A binder for this site on the target, a surface antigen, faced a problem of mixed chemistry. The mostly helical surface set greasy leucines among glutamates, lysines and an arginine, so covering the nonpolar patches meant also accommodating the charges around them. The binder was a nanobody of 120 residues. Every structure and every effect on binding here was a computational prediction, at best a reasonable guess, and none was measured.

The target's sequence: MTNPNLTNTNNQTSRVNIDPNDHWRSSYATRPYYQEASLDTPDLDYDRDFSKAYELGSRARAEHDRNTQFEDVEGNLKESWEELKAESRLKWEQAKQAIKDAWDRI

The starting nanobody: QVQLQESGGGLVQAGGSLRLSCAASGRTSSIRKVAWFRQTPGKEREFVAAIIWMYGVTLYADSVKGRLTISRGNAKNTVSLQMNVLKPDDTAVYYCAAETRETGGRYGYWGQGTQVTVSS

This is the structural model for those sequences.
Amino acid sequence: MTNPNLTNTNNQTSRVNIDPNDHWRSSYATRPYYQEASLDTPDLDYDRDFSKAYELGSRARAEHDRNTQFEDVEGNLKESWEELKAESRLKWEQAKQAIKDAWDRI
Amino acid sequence: QVQLQESGGGLVQAGGSLRLSCAASGRTSSIRKVAWFRQTPGKEREFVAAIIWMYGVTLYADSVKGRLTISRGNAKNTVSLQMNVLKPDDTAVYYCAAETRETGGRYGYWGQGTQVTVSS
């Protein structure tokens, strides 16, 4: 069993074991949808608003083979997001972009 | 029509660990989310953790974050709650609950509960 802890800084080939928060906590504010969402919600918080979107995207990518396109599972992702988003202030279109970012990275 | 059955409760010393399990049966394809709640006598039920059925994304109450881990269980249609570094305040009856497409945003199905007792 590979140990996917935070102290491993090399490029691992096992993308399914990477915690998305390790990357996205430090980089989410660089993304175009962050600035757009800030117009609606000036005090965005990573843990409240974004972390579950990135987790959802990463987990969904891991459960589908590489031939599956994001658009093929977008409906499933929207349904899952509706179950997760109780604390998040992102609208679906904003959350979708974060979910896709994490989906594309893995 | 989903049935839930908890197991794994018991007595443990503070600092110890327990693993709770929730087995779902019936129309399990309709499940959207499974959660653990806990309750002490005279208090309202407290949310502990939840897992989204489709992709396994998890949610935690702040009071348990870092110590309790919800995950899909080893057996089909099971959910586990790994409880580490247990404290006397974790003593409660732990309930498994499910939200389905039919119950629309609420937990309509509940197990009978399993007692967890943490001795100091």

Residues are numbered sequentially along each chain, not by an antibody scheme, and all edits were to the binder.

In the starting model, the binder's CDR1 loop supplied charge: Arg32 formed salt bridges with the target's Glu79 and Glu83, and Lys33 also paired with Glu83. CDR2 supplied most of the packing, with Ile52, Val57 and Leu59 around the target's Leu84, and Tyr55 lying against its Leu56, Ala60, Glu63, His64, Asn76 and Leu77. This design was the first running best.

The first candidate changed leucine 59 to arginine in CDR2, and its predicted affinity was far lower. Leucine had packed against the target's Lys52 and Leu84. Arginine kept Leu84 and gained a salt bridge to Glu83, but the pose shifted, and the binder's Met54 and Tyr55 both left the target's Asn76. The new charge pair apparently did not pay for the rearrangement.

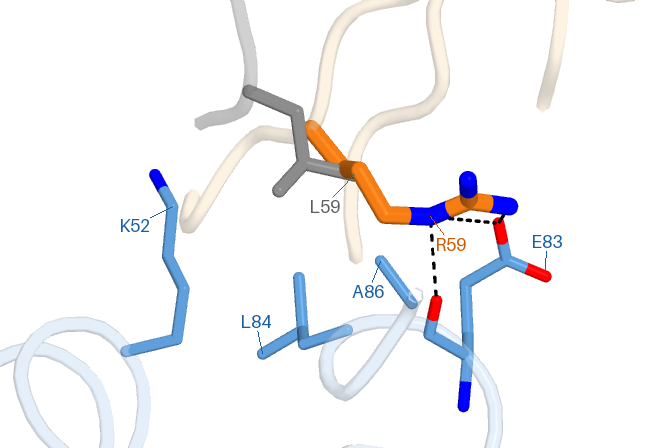
Leucine 59 to arginine near the target's Lys52, Glu83, Leu84 and Ala86, with the old side chain gray, the new one orange and the target blue. The close-ups each come from a single predicted structure, whose polar contacts are dashed; the discussion ignores those that don't recur across predictions.

Arginine 32 to alanine, together with methionine 54 to arginine, seemed not to matter for predicted binding, and neither edit was kept. Alanine still touched the target's Glu83 but gave up both salt bridges. In a shifted pose, Arg54 kept methionine's contact with the target's Asn76 and paired with Glu79, so one arginine may have partly stood in for the other.

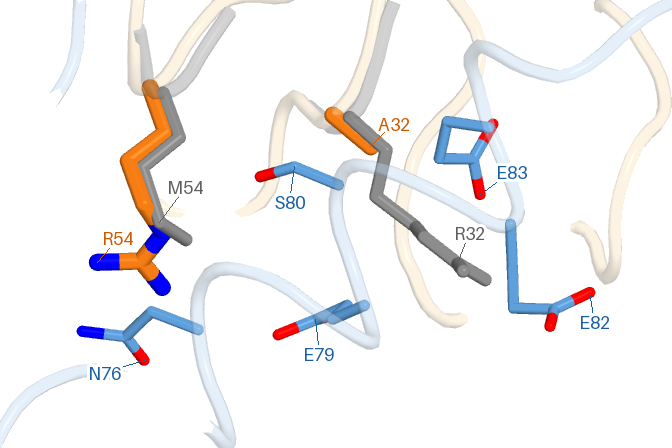
Arginine 32 to alanine and methionine 54 to arginine, with the target's Asn76, Glu79 and Glu83.

The model said that arginine 32 to tyrosine, on its own, greatly weakened the interface. Tyrosine packed and hydrogen-bonded against the target's Glu79 but lost Glu83. A neutral ring was probably a poor substitute for a cation spanning two carboxylates.

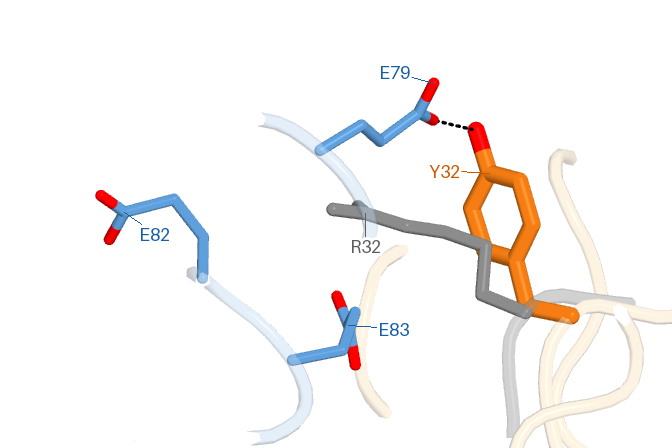
Arginine 32 to tyrosine beside the target's Glu79, Glu82 and Glu83.

With glycine 56 to arginine and glutamate 99 to tyrosine, predicted affinity stayed about the same, so the starting design stood. Arg56, in CDR2, gained a salt bridge to the target's Glu63 but sat near the like charge of its Arg59. Tyr99, in CDR3, replaced an acid close to the target's Glu83 with a ring that packed on it. Gains and costs may have cancelled.

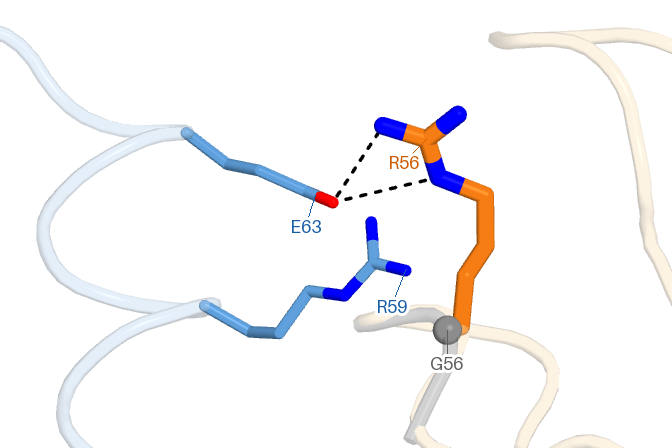
Glycine 56 to arginine near the target's Arg59 and Glu63.

The next candidate combined isoleucine 52 to valine, methionine 54 to arginine, valine 57 to methionine and glutamate 99 to tryptophan, which together appeared to help binding in the model. The pose shifted. Met57 kept valine's contacts with the target's Glu55, Leu56, Arg59 and Leu84 and extended to Lys52, as suited a longer, flexible nonpolar chain. Arg54 hydrogen-bonded to the target's Asn76 and paired with Glu79, a bridge that came and went in later models. Val52 stayed on the target's Glu83 and Leu84, and Trp99 removed the like charge near Glu83 while only grazing it. The binder's Lys33 lost its salt bridge. No edit could be credited alone, and all four entered the running best.

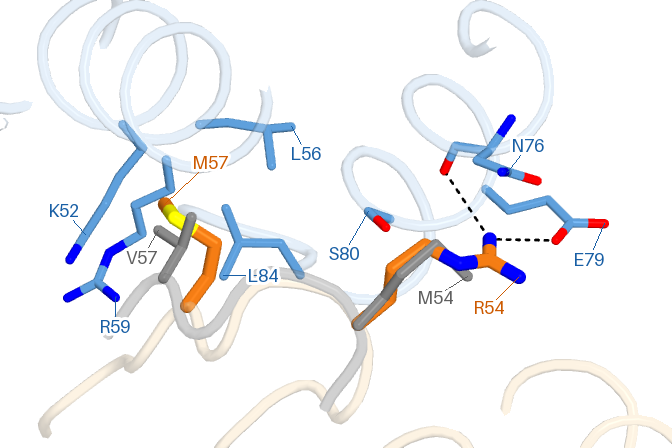
Valine 57 to methionine and methionine 54 to arginine, with the target's Lys52, Leu56, Arg59, Asn76, Glu79 and Leu84.

Glycine 108 to alanine, in CDR3, strengthened the modelled interface and was carried forward. Neither residue made steady contact with the target, so the contacts did not explain the gain. Alanine allows fewer backbone conformations than glycine and might have steadied the loop.

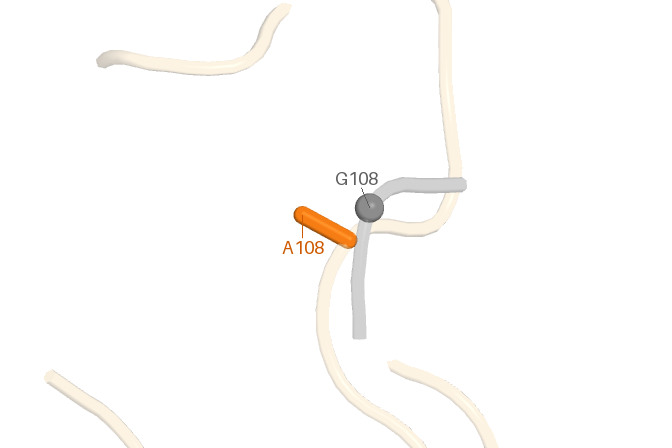
Glycine 108 to alanine, with no target residue close enough to draw.

For arginine 32 to glutamate with arginine 54 to glutamine, the expected affinity was far below that of the running best. The model could not place this binder reliably, so there were no new contacts to read. The edits removed two positive charges and put an acid where arginine had bridged the target's Glu79 and Glu83, making repulsion a plausible cause.

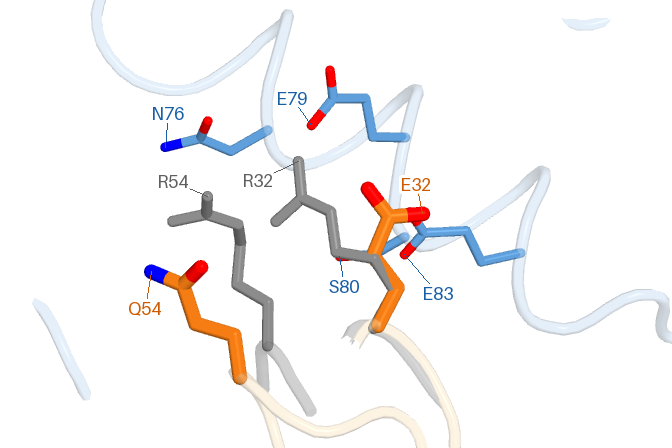
Arginine 32 to glutamate and arginine 54 to glutamine, laid onto the earlier pose by the target's Asn76, Glu79, Ser80 and Glu83.

Lysine 33 to tryptophan, valine 52 to histidine, threonine 58 to phenylalanine and tryptophan 99 to asparagine together seemed to hurt predicted binding badly. Again no trustworthy pose emerged. Lys33 had hydrogen-bonded to the backbone of the target's Glu83, Val52 and Trp99 had packed around that residue, and Thr58 had made a backbone hydrogen bond to the target's Lys52. Three new rings may have crowded the interface, but the blame could not be divided.

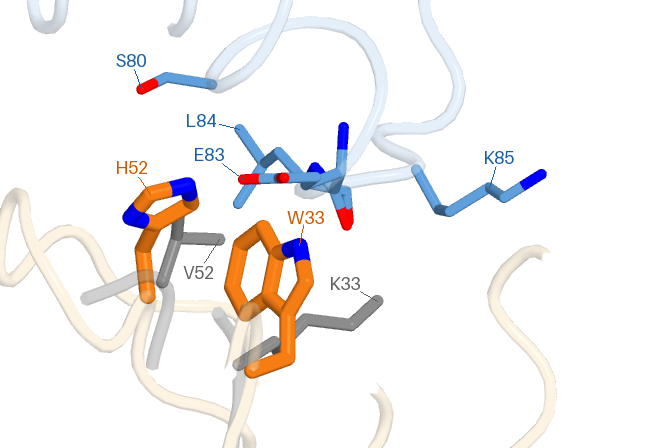
Lysine 33 to tryptophan and valine 52 to histidine, laid onto the earlier pose by the target's Ser80, Glu83, Leu84 and Lys85.

According to the model, arginine 54 to histidine with tyrosine 55 to leucine sharply weakened the interface. The binding position became uncertain. Arg54 had rested on the target's Asn76, while Tyr55 had filled a broad patch between helices and hydrogen-bonded to the target's His64. Leucine offered neither the flat ring nor the hydroxyl, a likely cost, though the edit was not isolated.

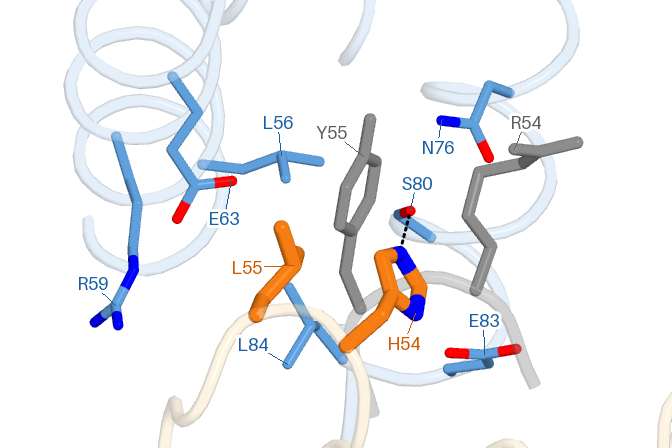
Arginine 54 to histidine and tyrosine 55 to leucine, with the target's Leu56, Arg59, Glu63 and Asn76.

Methionine 57 to valine, paired with threonine 103 to serine, gave a lower predicted affinity. Valine kept the target's Glu55, Leu56 and Leu84 but lost Lys52 and Arg59. The binder's Leu59 picked up Lys52, while its Trp99 lost Glu83 and Lys85. Since position 103 had no steady contact either way, methionine's reach was the likelier explanation, without being proven.

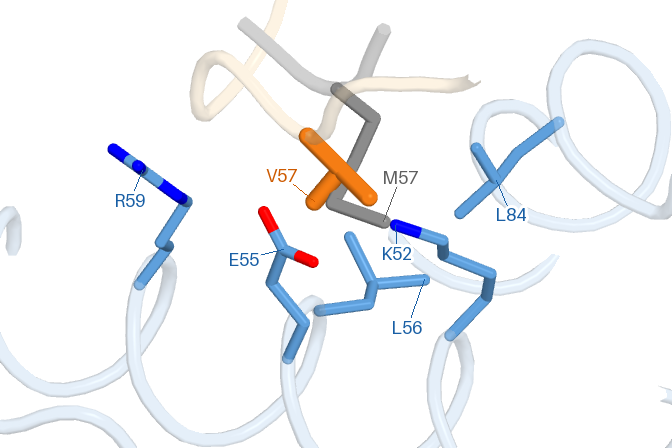
Methionine 57 to valine among the target's Lys52, Glu55, Leu56, Arg59 and Leu84.

Arginine 32 to histidine with arginine 54 to leucine looked very harmful to computed binding. His32 hydrogen-bonded to the target's Glu79 and Glu83, and Leu54 packed on its Asn76 and Glu79. The binder's Arg101 found Glu79, though Trp99 lost its packing. Contacts remained plentiful, but histidine is mostly uncharged at neutral pH, and the loss of two cations probably outweighed them.

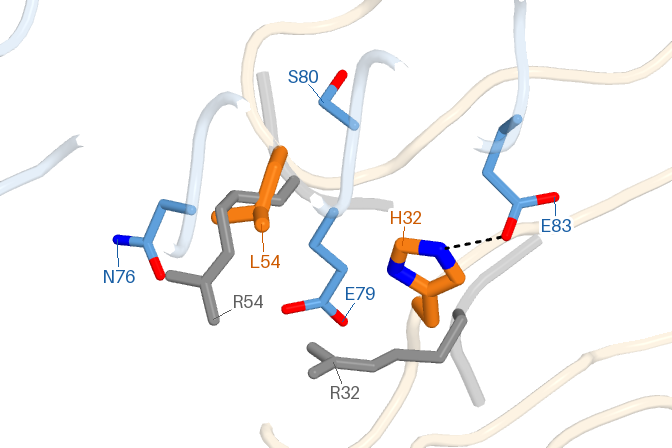
Arginine 32 to histidine and arginine 54 to leucine, with the target's Asn76, Glu79, Ser80 and Glu83.

The model had tyrosine 55 to arginine plus threonine 58 to tyrosine weakening the interface severely. It found no dependable pose. Arginine brought a charge to the partly nonpolar patch formed by the target's Leu56, Ala60 and Leu77, close to its Arg59. That looked unsuitable, although added bulk at the binder's position 58 could also have contributed.

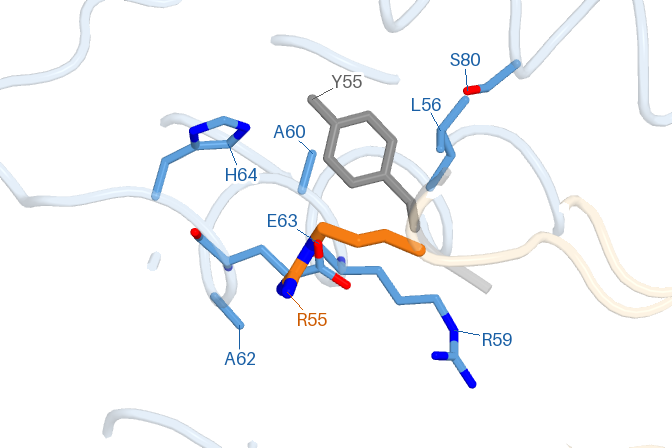
Tyrosine 55 to arginine, laid onto the earlier pose by the target's Leu56, Arg59, Ala60, Glu63 and His64.

A candidate carrying arginine 54 to glutamate and tyrosine 55 to phenylalanine had a much lower predicted affinity. It too could not be placed with confidence. Phenylalanine kept the ring but lacked the hydroxyl for bonding to the target's His64, and Glu54 brought negative charge near the target's Glu79. Either could have been responsible.

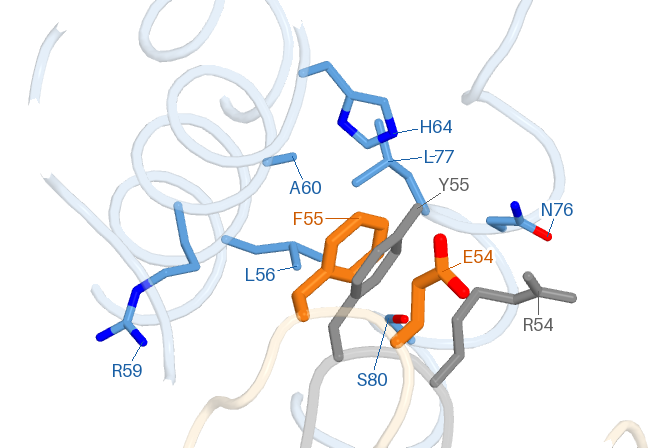
Arginine 54 to glutamate and tyrosine 55 to phenylalanine, with the target's Leu56, His64, Asn76 and Leu77.

Tryptophan 53 to leucine in CDR2, with glycine 105 to aspartate in CDR3, seemed to help predicted binding, and both joined the running best. Neither position touched the target steadily, before or after. However, the binder's Arg101 now packed on the target's Glu79 and formed a salt bridge with Glu83, while Trp99 let go of Lys85. The benefit was presumably indirect, perhaps through the way CDR3 sat.

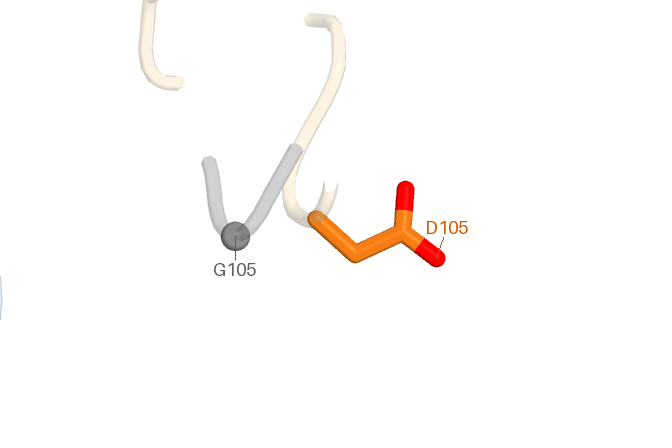
Glycine 105 to aspartate, with no target residue near enough to show.

Arginine 54 to glycine with leucine 59 to histidine weakened the modelled interface. Arg54 had packed on the target's Asn76 and made a backbone hydrogen bond to Ser80, whereas glycine only brushed the surface. Position 59 made slight contact either way. The pose shifted and the binder's Arg101 lost both glutamates, suggesting that the damage spread beyond the edited sites.

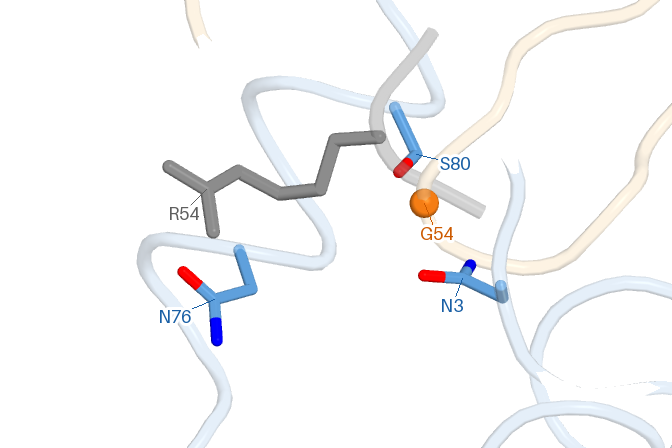
Arginine 54 to glycine near the target's Asn3, Asn76 and Ser80.

With arginine 32 to glutamine alone, predicted affinity fell steeply. A hydrogen bond to the target's Glu79 replaced both salt bridges, and the binder's Arg101 also disengaged. New bonds from the binder's Lys33 and Trp99 to Glu83 did not compensate. Length and polarity without charge appeared insufficient here.

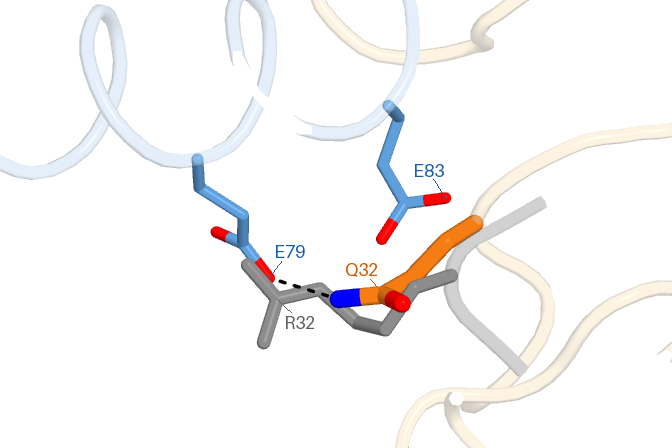
Arginine 32 to glutamine beside the target's Glu79 and Glu83.

Arginine 32 to lysine with glycine 56 to aspartate appeared to hurt binding in the model. Lysine kept the charge yet only packed on the target's Glu83, with no salt bridge, and Asp56, like glycine, scarcely reached the target's Arg59. The binder's Arg54 paired with Glu79 without making up the loss. Arginine's broad guanidinium group may have spanned two acids better than lysine's single amine, though the aspartate's share was unknown.

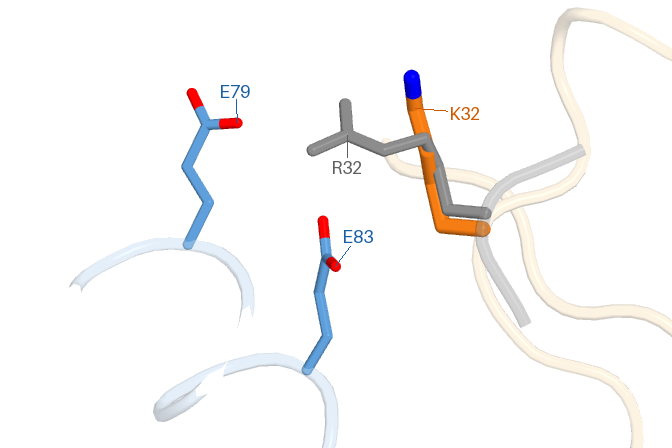
Arginine 32 to lysine beside the target's Glu79 and Glu83.

The model said that arginine 32 to asparagine with lysine 33 to arginine weakened the interface greatly. Asn32 traded the salt bridges for a hydrogen bond to the target's Glu83, and Arg33 merely repeated lysine's bond to that residue's backbone. The binder's Arg54 reached Glu79, but Arg101 lost its hold. An arginine one position along evidently could not do the same job.

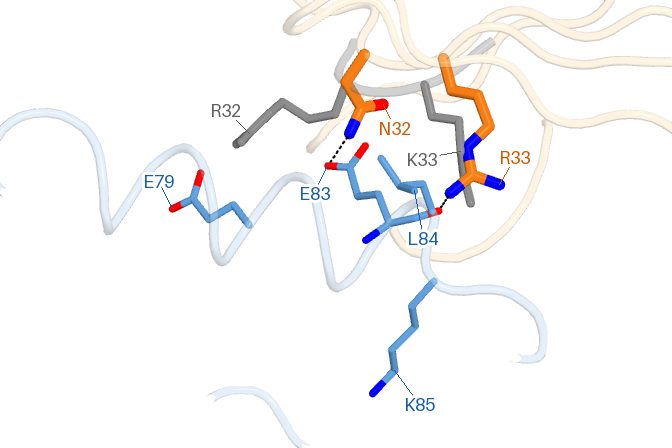
Arginine 32 to asparagine and lysine 33 to arginine, with the target's Glu79, Glu83, Leu84 and Lys85.

Arginine 32 to asparagine by itself gave a lower predicted affinity than the running best. Asn32 again hydrogen-bonded to the target's Glu83, while the binder's Trp99 and Arg101 lost their contacts. The drop was smaller than with the paired edits, suggesting that Arg33 had added harm, for reasons the contacts did not reveal.

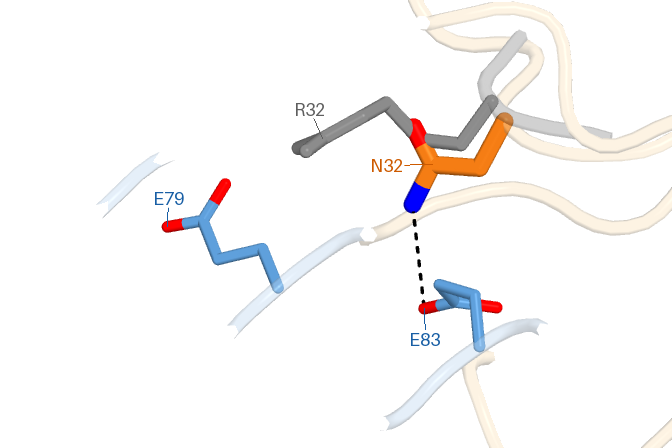
Arginine 32 to asparagine near the target's Glu79 and Glu83.

The best design overall therefore carried Val52, Leu53, Arg54, Met57, Trp99, Asp105 and Ala108. It was predicted to bind far better than the start, with a confidently modelled interface.

Its sequence: QVQLQESGGGLVQAGGSLRLSCAASGRTSSIRKVAWFRQTPGKEREFVAAIVLRYGMTLYADSVKGRLTISRGNAKNTVSLQMNVLKPDDTAVYYCAAWTRETGDRYAYWGQGTQVTVSS

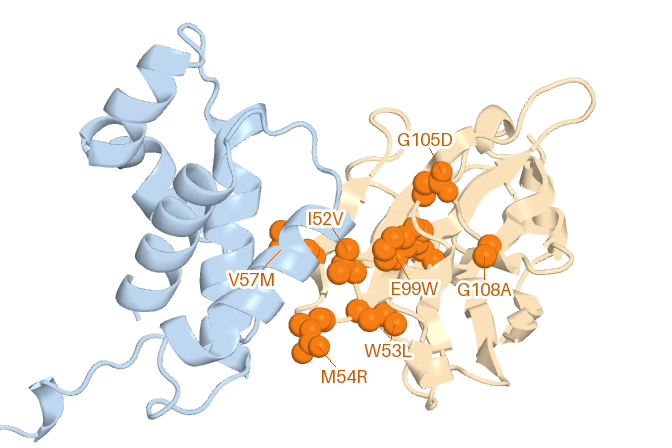
The final complex, with the target pale blue, the binder pale orange and the side chains that differ from the start as orange spheres.

The predictions favored a binder that met the target's Glu79 and Glu83 with positive charge, above all from arginine at position 32, supported by Lys33 and Arg101. Every replacement of Arg32 fared worse except alanine, which broke even when Arg54 arrived with it. Arginine was also the preferred residue at 54, against the target's Asn76 and Ser80, although that position was never edited alone.

Beside these charges, the predictions favored close packing: a small nonpolar residue at 52 against the target's Leu84, a long flexible one at 57 across its Lys52, Leu56 and Arg59, and tyrosine at 55, with its ring on the nonpolar patch and a hydrogen bond to His64. Thr58 supplied a backbone hydrogen bond, and Trp99 rested on the target's Glu83. The evidence for these came from contacts and combined edits, so it was less direct. The predictions argued against acids at 32 or 54, arginine at 59, replacing Tyr55 and crowding the interface with several new rings. They also favored attention to loop positions that never steadily touched the target, with alanine at 108 the clearest case.